# Side-chain swaps in a minibinder against an Lsr2 family protein

The target was an Lsr2 family protein from Actinomycetes.

Target sequence: MAQRVQVILEDDIDGGPADETVTFGLDGATYEIDLNERNAAALRDAMAAYVGAGRRSGGRRSTRRKSSDSGSSSSSGTSEIREWARANGYEVSERGRISAEVKEAYEKATS

Starting binder sequence: SRYRLIRRMREAFPSLANLPDRAYEIFMFWKSGRILIIIIRDGRVFLRERGKPGREWDFSDSAIDAFINELARLIREAESQ

Folding the sequences together gives this model.
């Protein structure tokens, strides 16, 4: 038997090799797409203005997430970064610190 | 279709039993340093060993049979080293 097998997936846009799988949502549906580095960046760039201009809706982010009834919108700043990160395919916890990579990506997308 | 090809590969070769349906390129490595390369695109499958010329087949039943037989031959040869 082969000692090791490595598999590269097909990019869903142009049919060459893919580098990553991106998850995104639209109109309440969730999609997964396999993309090379260029196409993944293009997707993220194309979505950035809309993510930045849009309002995060109050739907469930996690079935385990208990509602924190804070009446202040300023207290949800870290939550906004987490919601953006999930919408853009980043893996983030519901609490605790936001990784530097996620925070940097969010700041670039919203600058 | 690629699904038919990939199913045949999963069934014929234990080391490929977990191939995903959307596999584009597959590298198989042995301790000897031999590497087999399989590329699935544009309605064809390409097979070569690193450093050697390759062969290409379409997805007709007879071509898939020929590809499976050739892959089996190369795997046996690689394992004999």
């Amino acid at each position: 038997m082969a000692q090791r097998v490595q598999v590269i997936l097909e990019d869903d846009i142009d049919g060459g090799p893919a580098d990553e799988t991106v998850t995104f949502g639209l109109d309440g549906a969730t999609y997964e797409i396999d993309l090379n580095e260029r196409n993944a960046a293009a997707l993220r760039d194309a979505m950035a203005a809309y993510v930045g201009a849009g309002r995060r809706s109050g739907g469930r982010r996690s079935t385990r997430r208990k509602s924190s009834d804070s009446g202040s919108s300023s207290s949800s700043g870290t939550s906004e970064i987490r919601e953006w990160a999930r919408a853009n395919g980043y893996e983030v916890s519901e609490r605790g610190r936001i990784s530097a990579e996620v925070k940097e990506a969010y700041e670039k997308a919203t600058s | 279709s690629r699904y038919r090809l990939i199913r045949r590969m999963r069934e014929a070769f234990p080391s490929l039993a977990n191939l995903p349906d959307r596999a584009y390129e597959i590298f198989m490595f042995w301790k000897s340093g031999r590497i087999l390369i399989i590329i699935i695109r544009d309605g064809r499958v390409f097979l070569r060993e690193r450093g050697k010329p390759g062969r290409e087949w379409d997805f007709s039943d007879s071509a898939i049979d020929a590809f499976i037989n050739e892959l089996a031959r190369l795997i046996r040869e690689a394992e004999s080293q």

All structures and effects on binding came from computational prediction, and none was measured.

## Trial 1: S15->W and A23->L

Swapping S15->W and A23->L in the binder decreased predicted affinity. Both small loop residues had only grazed the target, S15 near M1, A2 and V5, and A23 near V7, I8 and L9. Larger hydrophobic side chains could suit such greasy patches, but the variant had no reliable pose to show what went wrong.

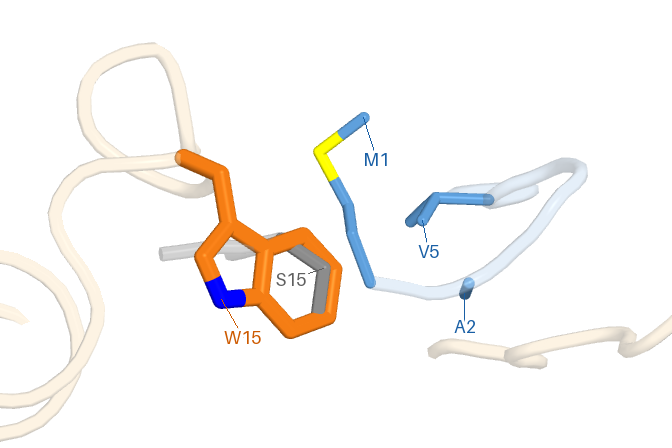
S15->W beside target M1, A2 and V5, with the old side chain gray, the new one orange and target residues blue. Only one of the repeated predictions is pictured each time, with dashes for its possible hydrogen bonds; some don't hold up in repeat predictions, and the text doesn't count them.

## Trial 2: S15->T, A23->Y, F29->E and W30->Y

Predicted affinity decreased with S15->T, A23->Y, F29->E and W30->Y. Binder F29 had paired its backbone with target Q3 and R4 and leaned on R4, while W30 covered M1 and A2. Glutamate might have complemented R4, but it gave up an aromatic face. The complex was too uncertain to separate the swaps.

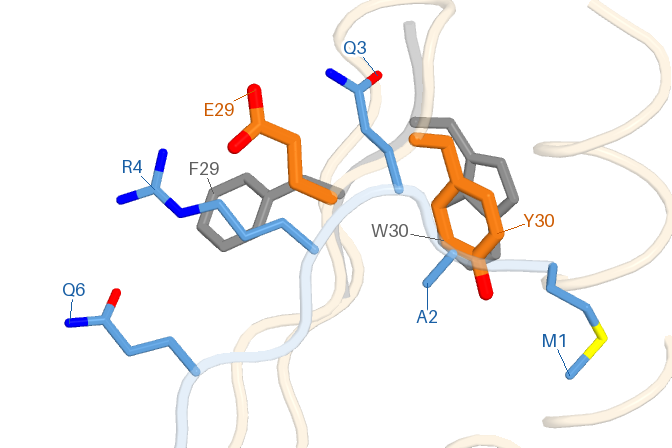
F29->E and W30->Y near target M1, A2, Q3, R4 and Q6.

## Trial 3: R2->K, S15->W and W30->F

Together, R2->K, S15->W and W30->F increased predicted affinity, and this design became the incumbent. In the binder's first helix, K2 formed a salt bridge with target E10, which arginine had only brushed. W15 packed against target M1, A2 and V5. F30 still covered M1 and A2, though without tryptophan's hydrogen bond to the M1 backbone.

Binder L19 loosened from target V7, and K31 from Q3. The added charge pair and nonpolar burial may have outweighed these losses, but no swap was isolated.

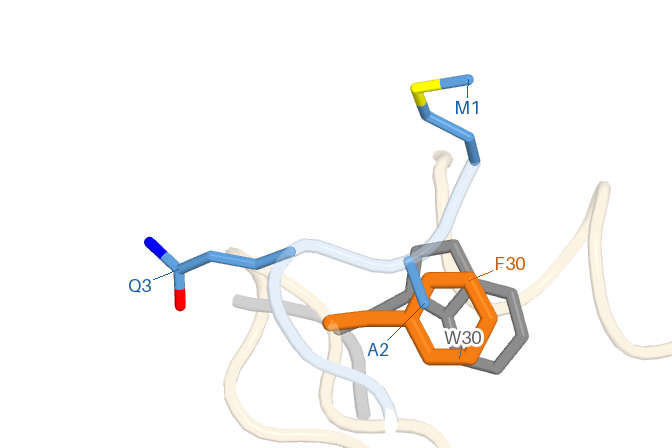
W30->F beside target M1, A2 and Q3.

## Trial 4: Y24->R, I26->R and R44->K

The swaps Y24->R, I26->R and R44->K sharply decreased predicted affinity. Binder Y24 had shared backbone hydrogen bonding with target I8 and rested against L9, E10, G16 and P17. I26 lay loosely by target V5 and Q6, and R44 made no lasting contact. No dependable pose emerged, though a charge beside the nonpolar V5 was a plausible liability.

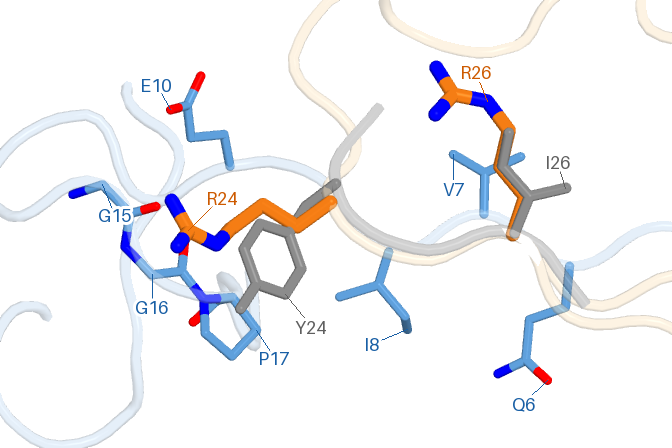
Y24->R and I26->R, overlaid on the incumbent's pose, near target Q6, V7, I8, E10, G15, G16 and P17.

## Trial 5: K2->H, L16->F, P20->L and Y24->T

With K2->H, L16->F, P20->L and Y24->T, predicted affinity decreased. The binder's loop had met target V5 through L16, and V7 and L9 through P20. Mostly neutral histidine was a poor substitute for lysine opposite target E10, and threonine probably lacked tyrosine's reach toward G16 and P17. These remained inferences, since the binder could not be placed reliably.

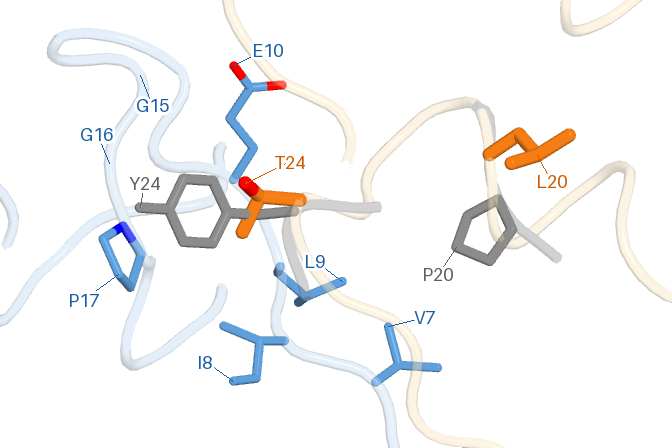
Y24->T and P20->L near target V7, I8, L9, E10, G15, G16 and P17.

## Trial 6: W15->E, Y24->R, F27->I and F29->H

Combining W15->E, Y24->R, F27->I and F29->H decreased predicted affinity. The binder's first strand kept its backbone pairing, with I27 against target Q6 and H29 against R4. R24 retained tyrosine's contacts and added a hydrogen bond to the target's G15 backbone. E15 still touched M1 and V5 and hydrogen-bonded to the A2 backbone.

Binder L19 and E79 gained packing, while R22 lost a hydrogen bond to the target's E10 backbone. The new polar bonds perhaps failed to repay the loss of aromatic surface.

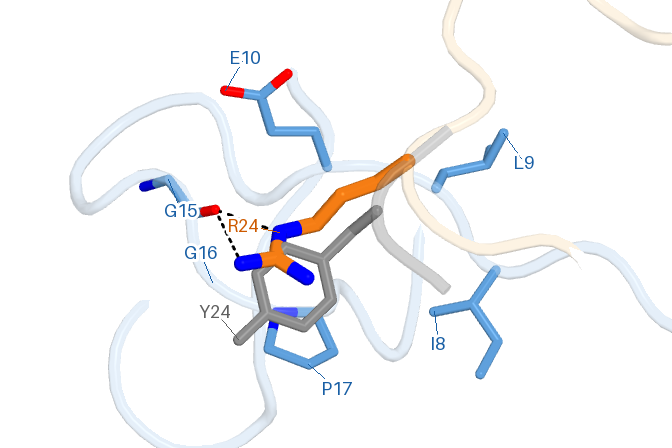
Y24->R beside target I8, L9, E10, G15, G16 and P17.

## Trial 7: L19->G, R22->Q, F27->L and F30->Q

A large decrease in predicted affinity followed L19->G, R22->Q, F27->L and F30->Q. Binder R22 had formed salt bridges with target D12 and D34, which neutral glutamine could not replace. The other swaps removed a side chain near target V7, shrank one at Q6 and made the cover over M1 and A2 polar. With no trustworthy pose, their shares of the loss were unknown.

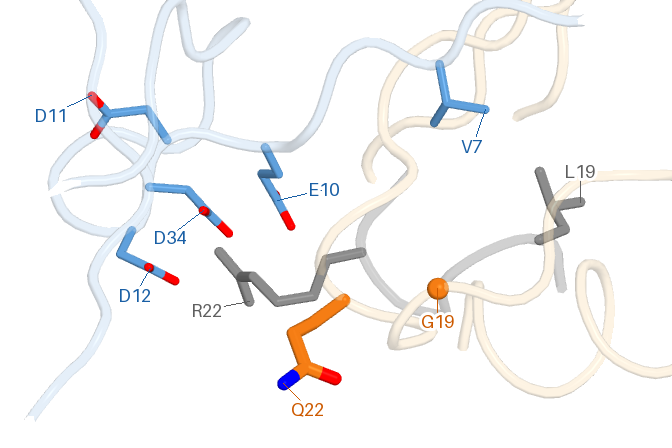
R22->Q and L19->G, overlaid on the incumbent's pose, near target V7, E10, D11, D12 and D34.

## Trial 8: F29->W and K31->I

The pair F29->W and K31->I decreased predicted affinity steeply. Binder F29 had lain against target R4, whereas K31 had hardly reached Q3. The bulkier ring may have crowded the paired strands, or isoleucine may have disturbed the following loop. The modelled complex was too uncertain to tell.

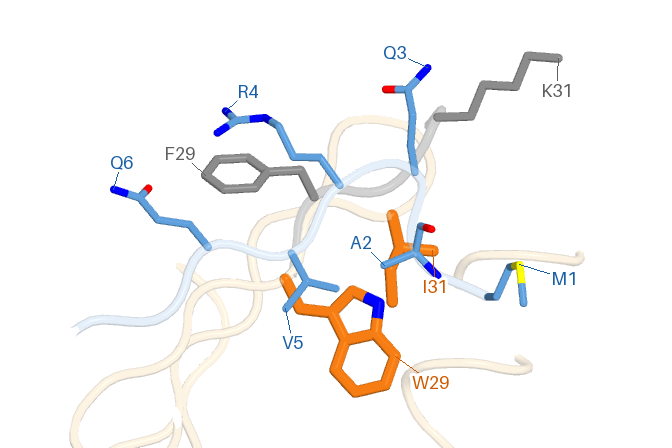
F29->W and K31->I, overlaid on the incumbent's pose, near target M1, A2, Q3, R4, V5 and Q6.

## Trial 9: P20->I, E25->M and M28->D

After P20->I, E25->M and M28->D, predicted affinity decreased markedly, and no convincing pose remained. Binder P20 had contacted target V7 and L9, E25 had paired with and packed against I8, and M28 had sat lightly by A2, R4 and V5. Aspartate favors strands poorly and would have put a charge near nonpolar residues, making it a reasonable but unproven suspect.

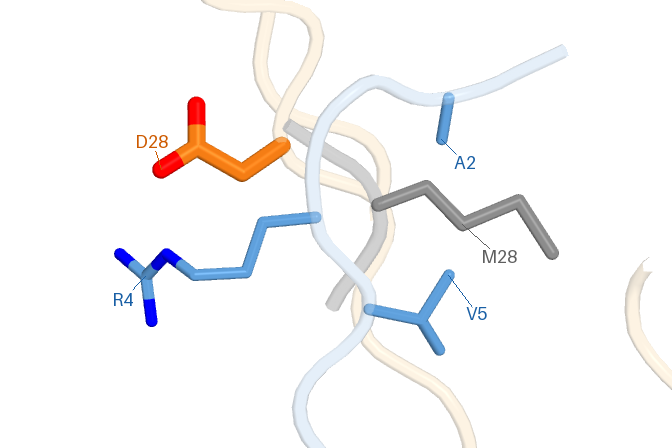
M28->D, overlaid on the incumbent's pose, near target A2, R4 and V5.

## Trial 10: W15->E, Y24->R, F27->I and K31->E

Predicted affinity decreased under W15->E, Y24->R, F27->I and K31->E. Binder E15 and R24 again bonded to the backbones of target A2 and G15, I27 stayed on Q6, and E31 now packed against Q3. Because F29 was intact here, its replacement was unlikely to be the whole explanation in trial 6. The shared swaps probably carried a cost that the contacts did not reveal.

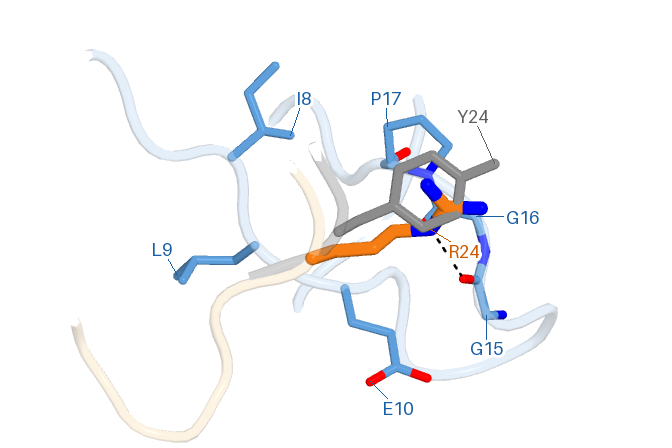
Y24->R next to target I8, L9, E10, G15, G16 and P17.

## Trial 11: R22->G, E25->M and F27->W

Introducing R22->G, E25->M and F27->W decreased predicted affinity. Glycine removed the binder's charged link to target D12 and D34, and may have loosened the backbone that bonded to E10. The other swaps altered strand residues facing target I8 and Q6. The pose was unreliable, so no single cause could be assigned.

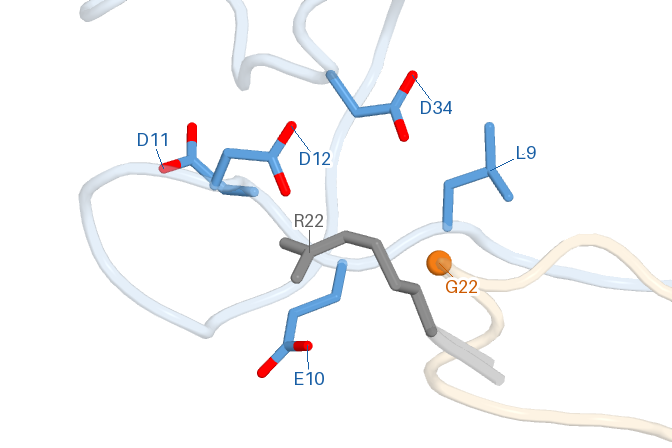
R22->G near target L9, E10, D11, D12 and D34.

## Trial 12: P20->T and F27->Q

The swaps P20->T and F27->Q greatly increased predicted affinity, giving a new incumbent. Binder T20 only skimmed target V7 and L9, where proline had packed. Q27 kept the backbone bond to target Q6 but shed the side-chain packing. Binder R22 settled against L9 and kept D34, while losing its D12 salt bridge and one hydrogen bond to E10.

These mostly reduced contacts did not explain the gain. Threonine may have let the loop relax, or glutamine may have better suited the polar surroundings of target Q6.

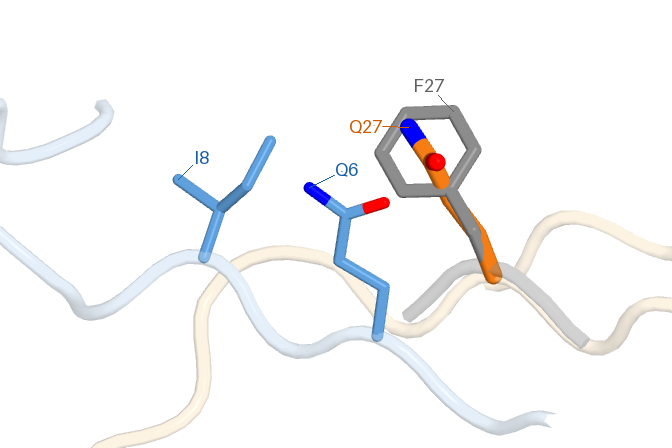
F27->Q beside target Q6 and I8.

## Trial 13: R22->H and I26->E

With R22->H and I26->E came a large decrease in predicted affinity. Histidine was shorter and less charged than the binder arginine that had lain on target L9 and reached D34. Glutamate, like arginine earlier at position 26, brought a charge near target V5. Either could have contributed, and there was no credible pose to inspect.

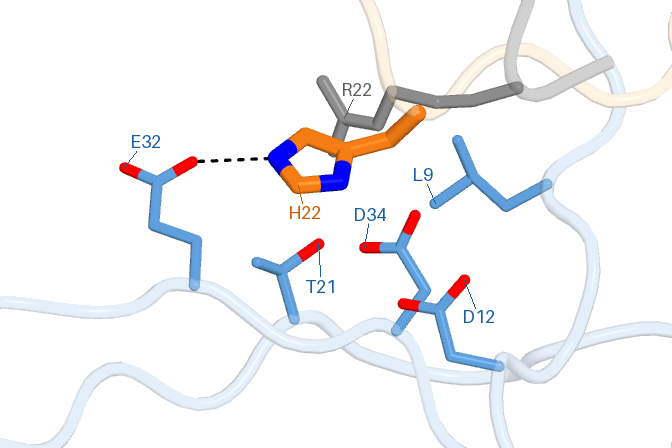
R22->H near target L9, D12, T21, E32 and D34.

## Trial 14: K2->R, A23->L, I26->T and F30->W

Making K2->R, A23->L, I26->T and F30->W decreased predicted affinity substantially. Binder R2 kept the salt bridge with target E10, and L23 packed on V7. T26 hydrogen-bonded to the target's Q6 backbone, and W30 restored the bond to M1. These apparently favorable contacts left the loss unexplained, although threonine did remove nonpolar surface near target V5.

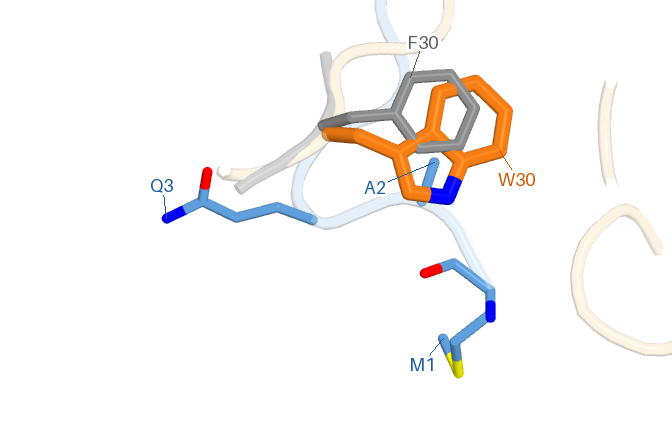
F30->W beside target M1, A2 and Q3.

## Trial 15: A23->L, I35->T, I39->T and S62->A

Predicted affinity increased with A23->L, I35->T, I39->T and S62->A, and the variant replaced the incumbent. Binder L23 packed on target V7, which alanine had only grazed. I26 now engaged V5 and V7, while L16 left V5. Binder positions 35 and 39, in the second strand, and 62, in the second helix, had no persistent target contact before or after.

Closer packing along the target's valines may have helped, as may indirect effects on the fold. A23->L had also appeared in two decreases, so it could not take the credit alone.

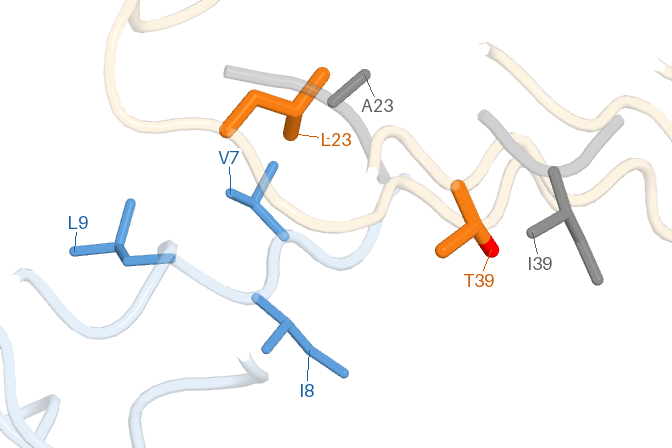
A23->L and I39->T, with target V7, I8 and L9.

## Trial 16: F29->Q and F30->I

Replacing neighboring aromatics through F29->Q and F30->I strongly decreased predicted affinity. Binder Q29 kept its backbone pairing and hydrogen-bonded to target R4, but lost the ring's packing on R4 and Q6. I30 no longer held M1 or A2. Farther along, binder L23 and I26 lost their packing on the target's valines, suggesting that the rings had helped seat the whole strand.

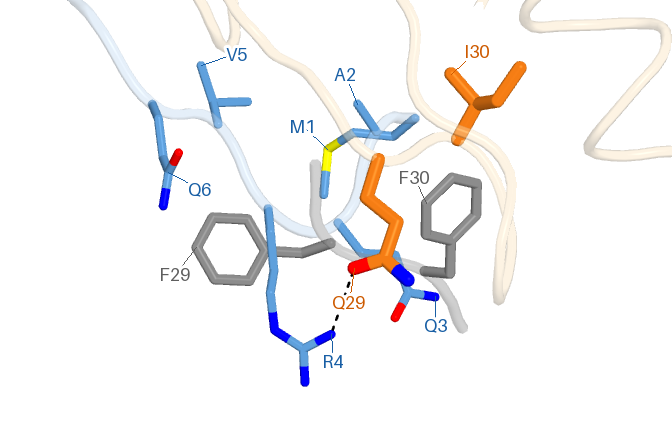
F29->Q and F30->I near target M1, A2, Q3, R4, V5 and Q6.

## The best design

The best design came from trial 15 and carried R2->K, S15->W, P20->T, A23->L, F27->Q, W30->F, I35->T, I39->T and S62->A. Its predicted affinity was far above that of the starting binder, and its interface was modelled with confidence.

Final binder sequence: SKYRLIRRMREAFPWLANLTDRLYEIQMFFKSGRTLIITIRDGRVFLRERGKPGREWDFSDAAIDAFINELARLIREAESQ

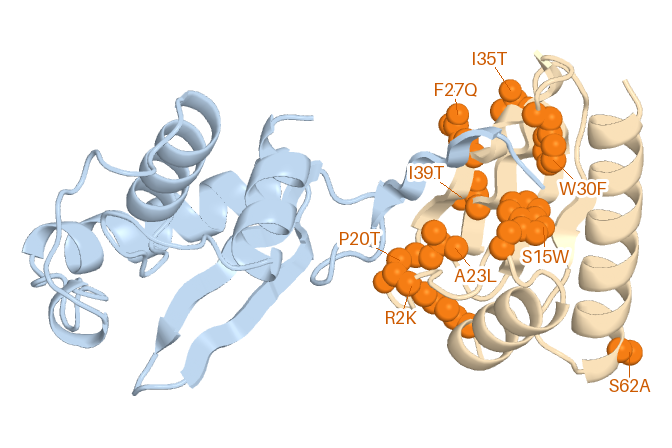
The whole final complex, with the target pale blue, the binder pale orange and side chains that differ from the start as orange spheres.

## What the target wants

The predictions favored a binder strand paired with the target's N-terminal strand, with backbone hydrogen bonds running from binder residues 22 to 29 onto target E10, I8, Q6, R4 and Q3. Nonpolar side chains lined this pairing: binder W15 and F30 over target M1 and A2, and L23, I26 and M28 along V5 and V7. Aromatics were favored at binder 24, against target I8 to E10, G16 and P17, and at 29, against R4 and Q6.

Positive charge suited the target's acidic residues, with binder K2 meeting E10 and R22 meeting D34. The largest predicted gain came with polar T20 and Q27 together, so tighter packing was not favored everywhere.

The predictions disfavored designs that replaced R22, Y24 or F29, put polar or charged residues at 26 or 28, or removed the ring at 30. Extra hydrogen bonds did not rescue variants that surrendered nonpolar surface. Since every trial combined swaps, these preferences were firmer for the combinations than for any single position.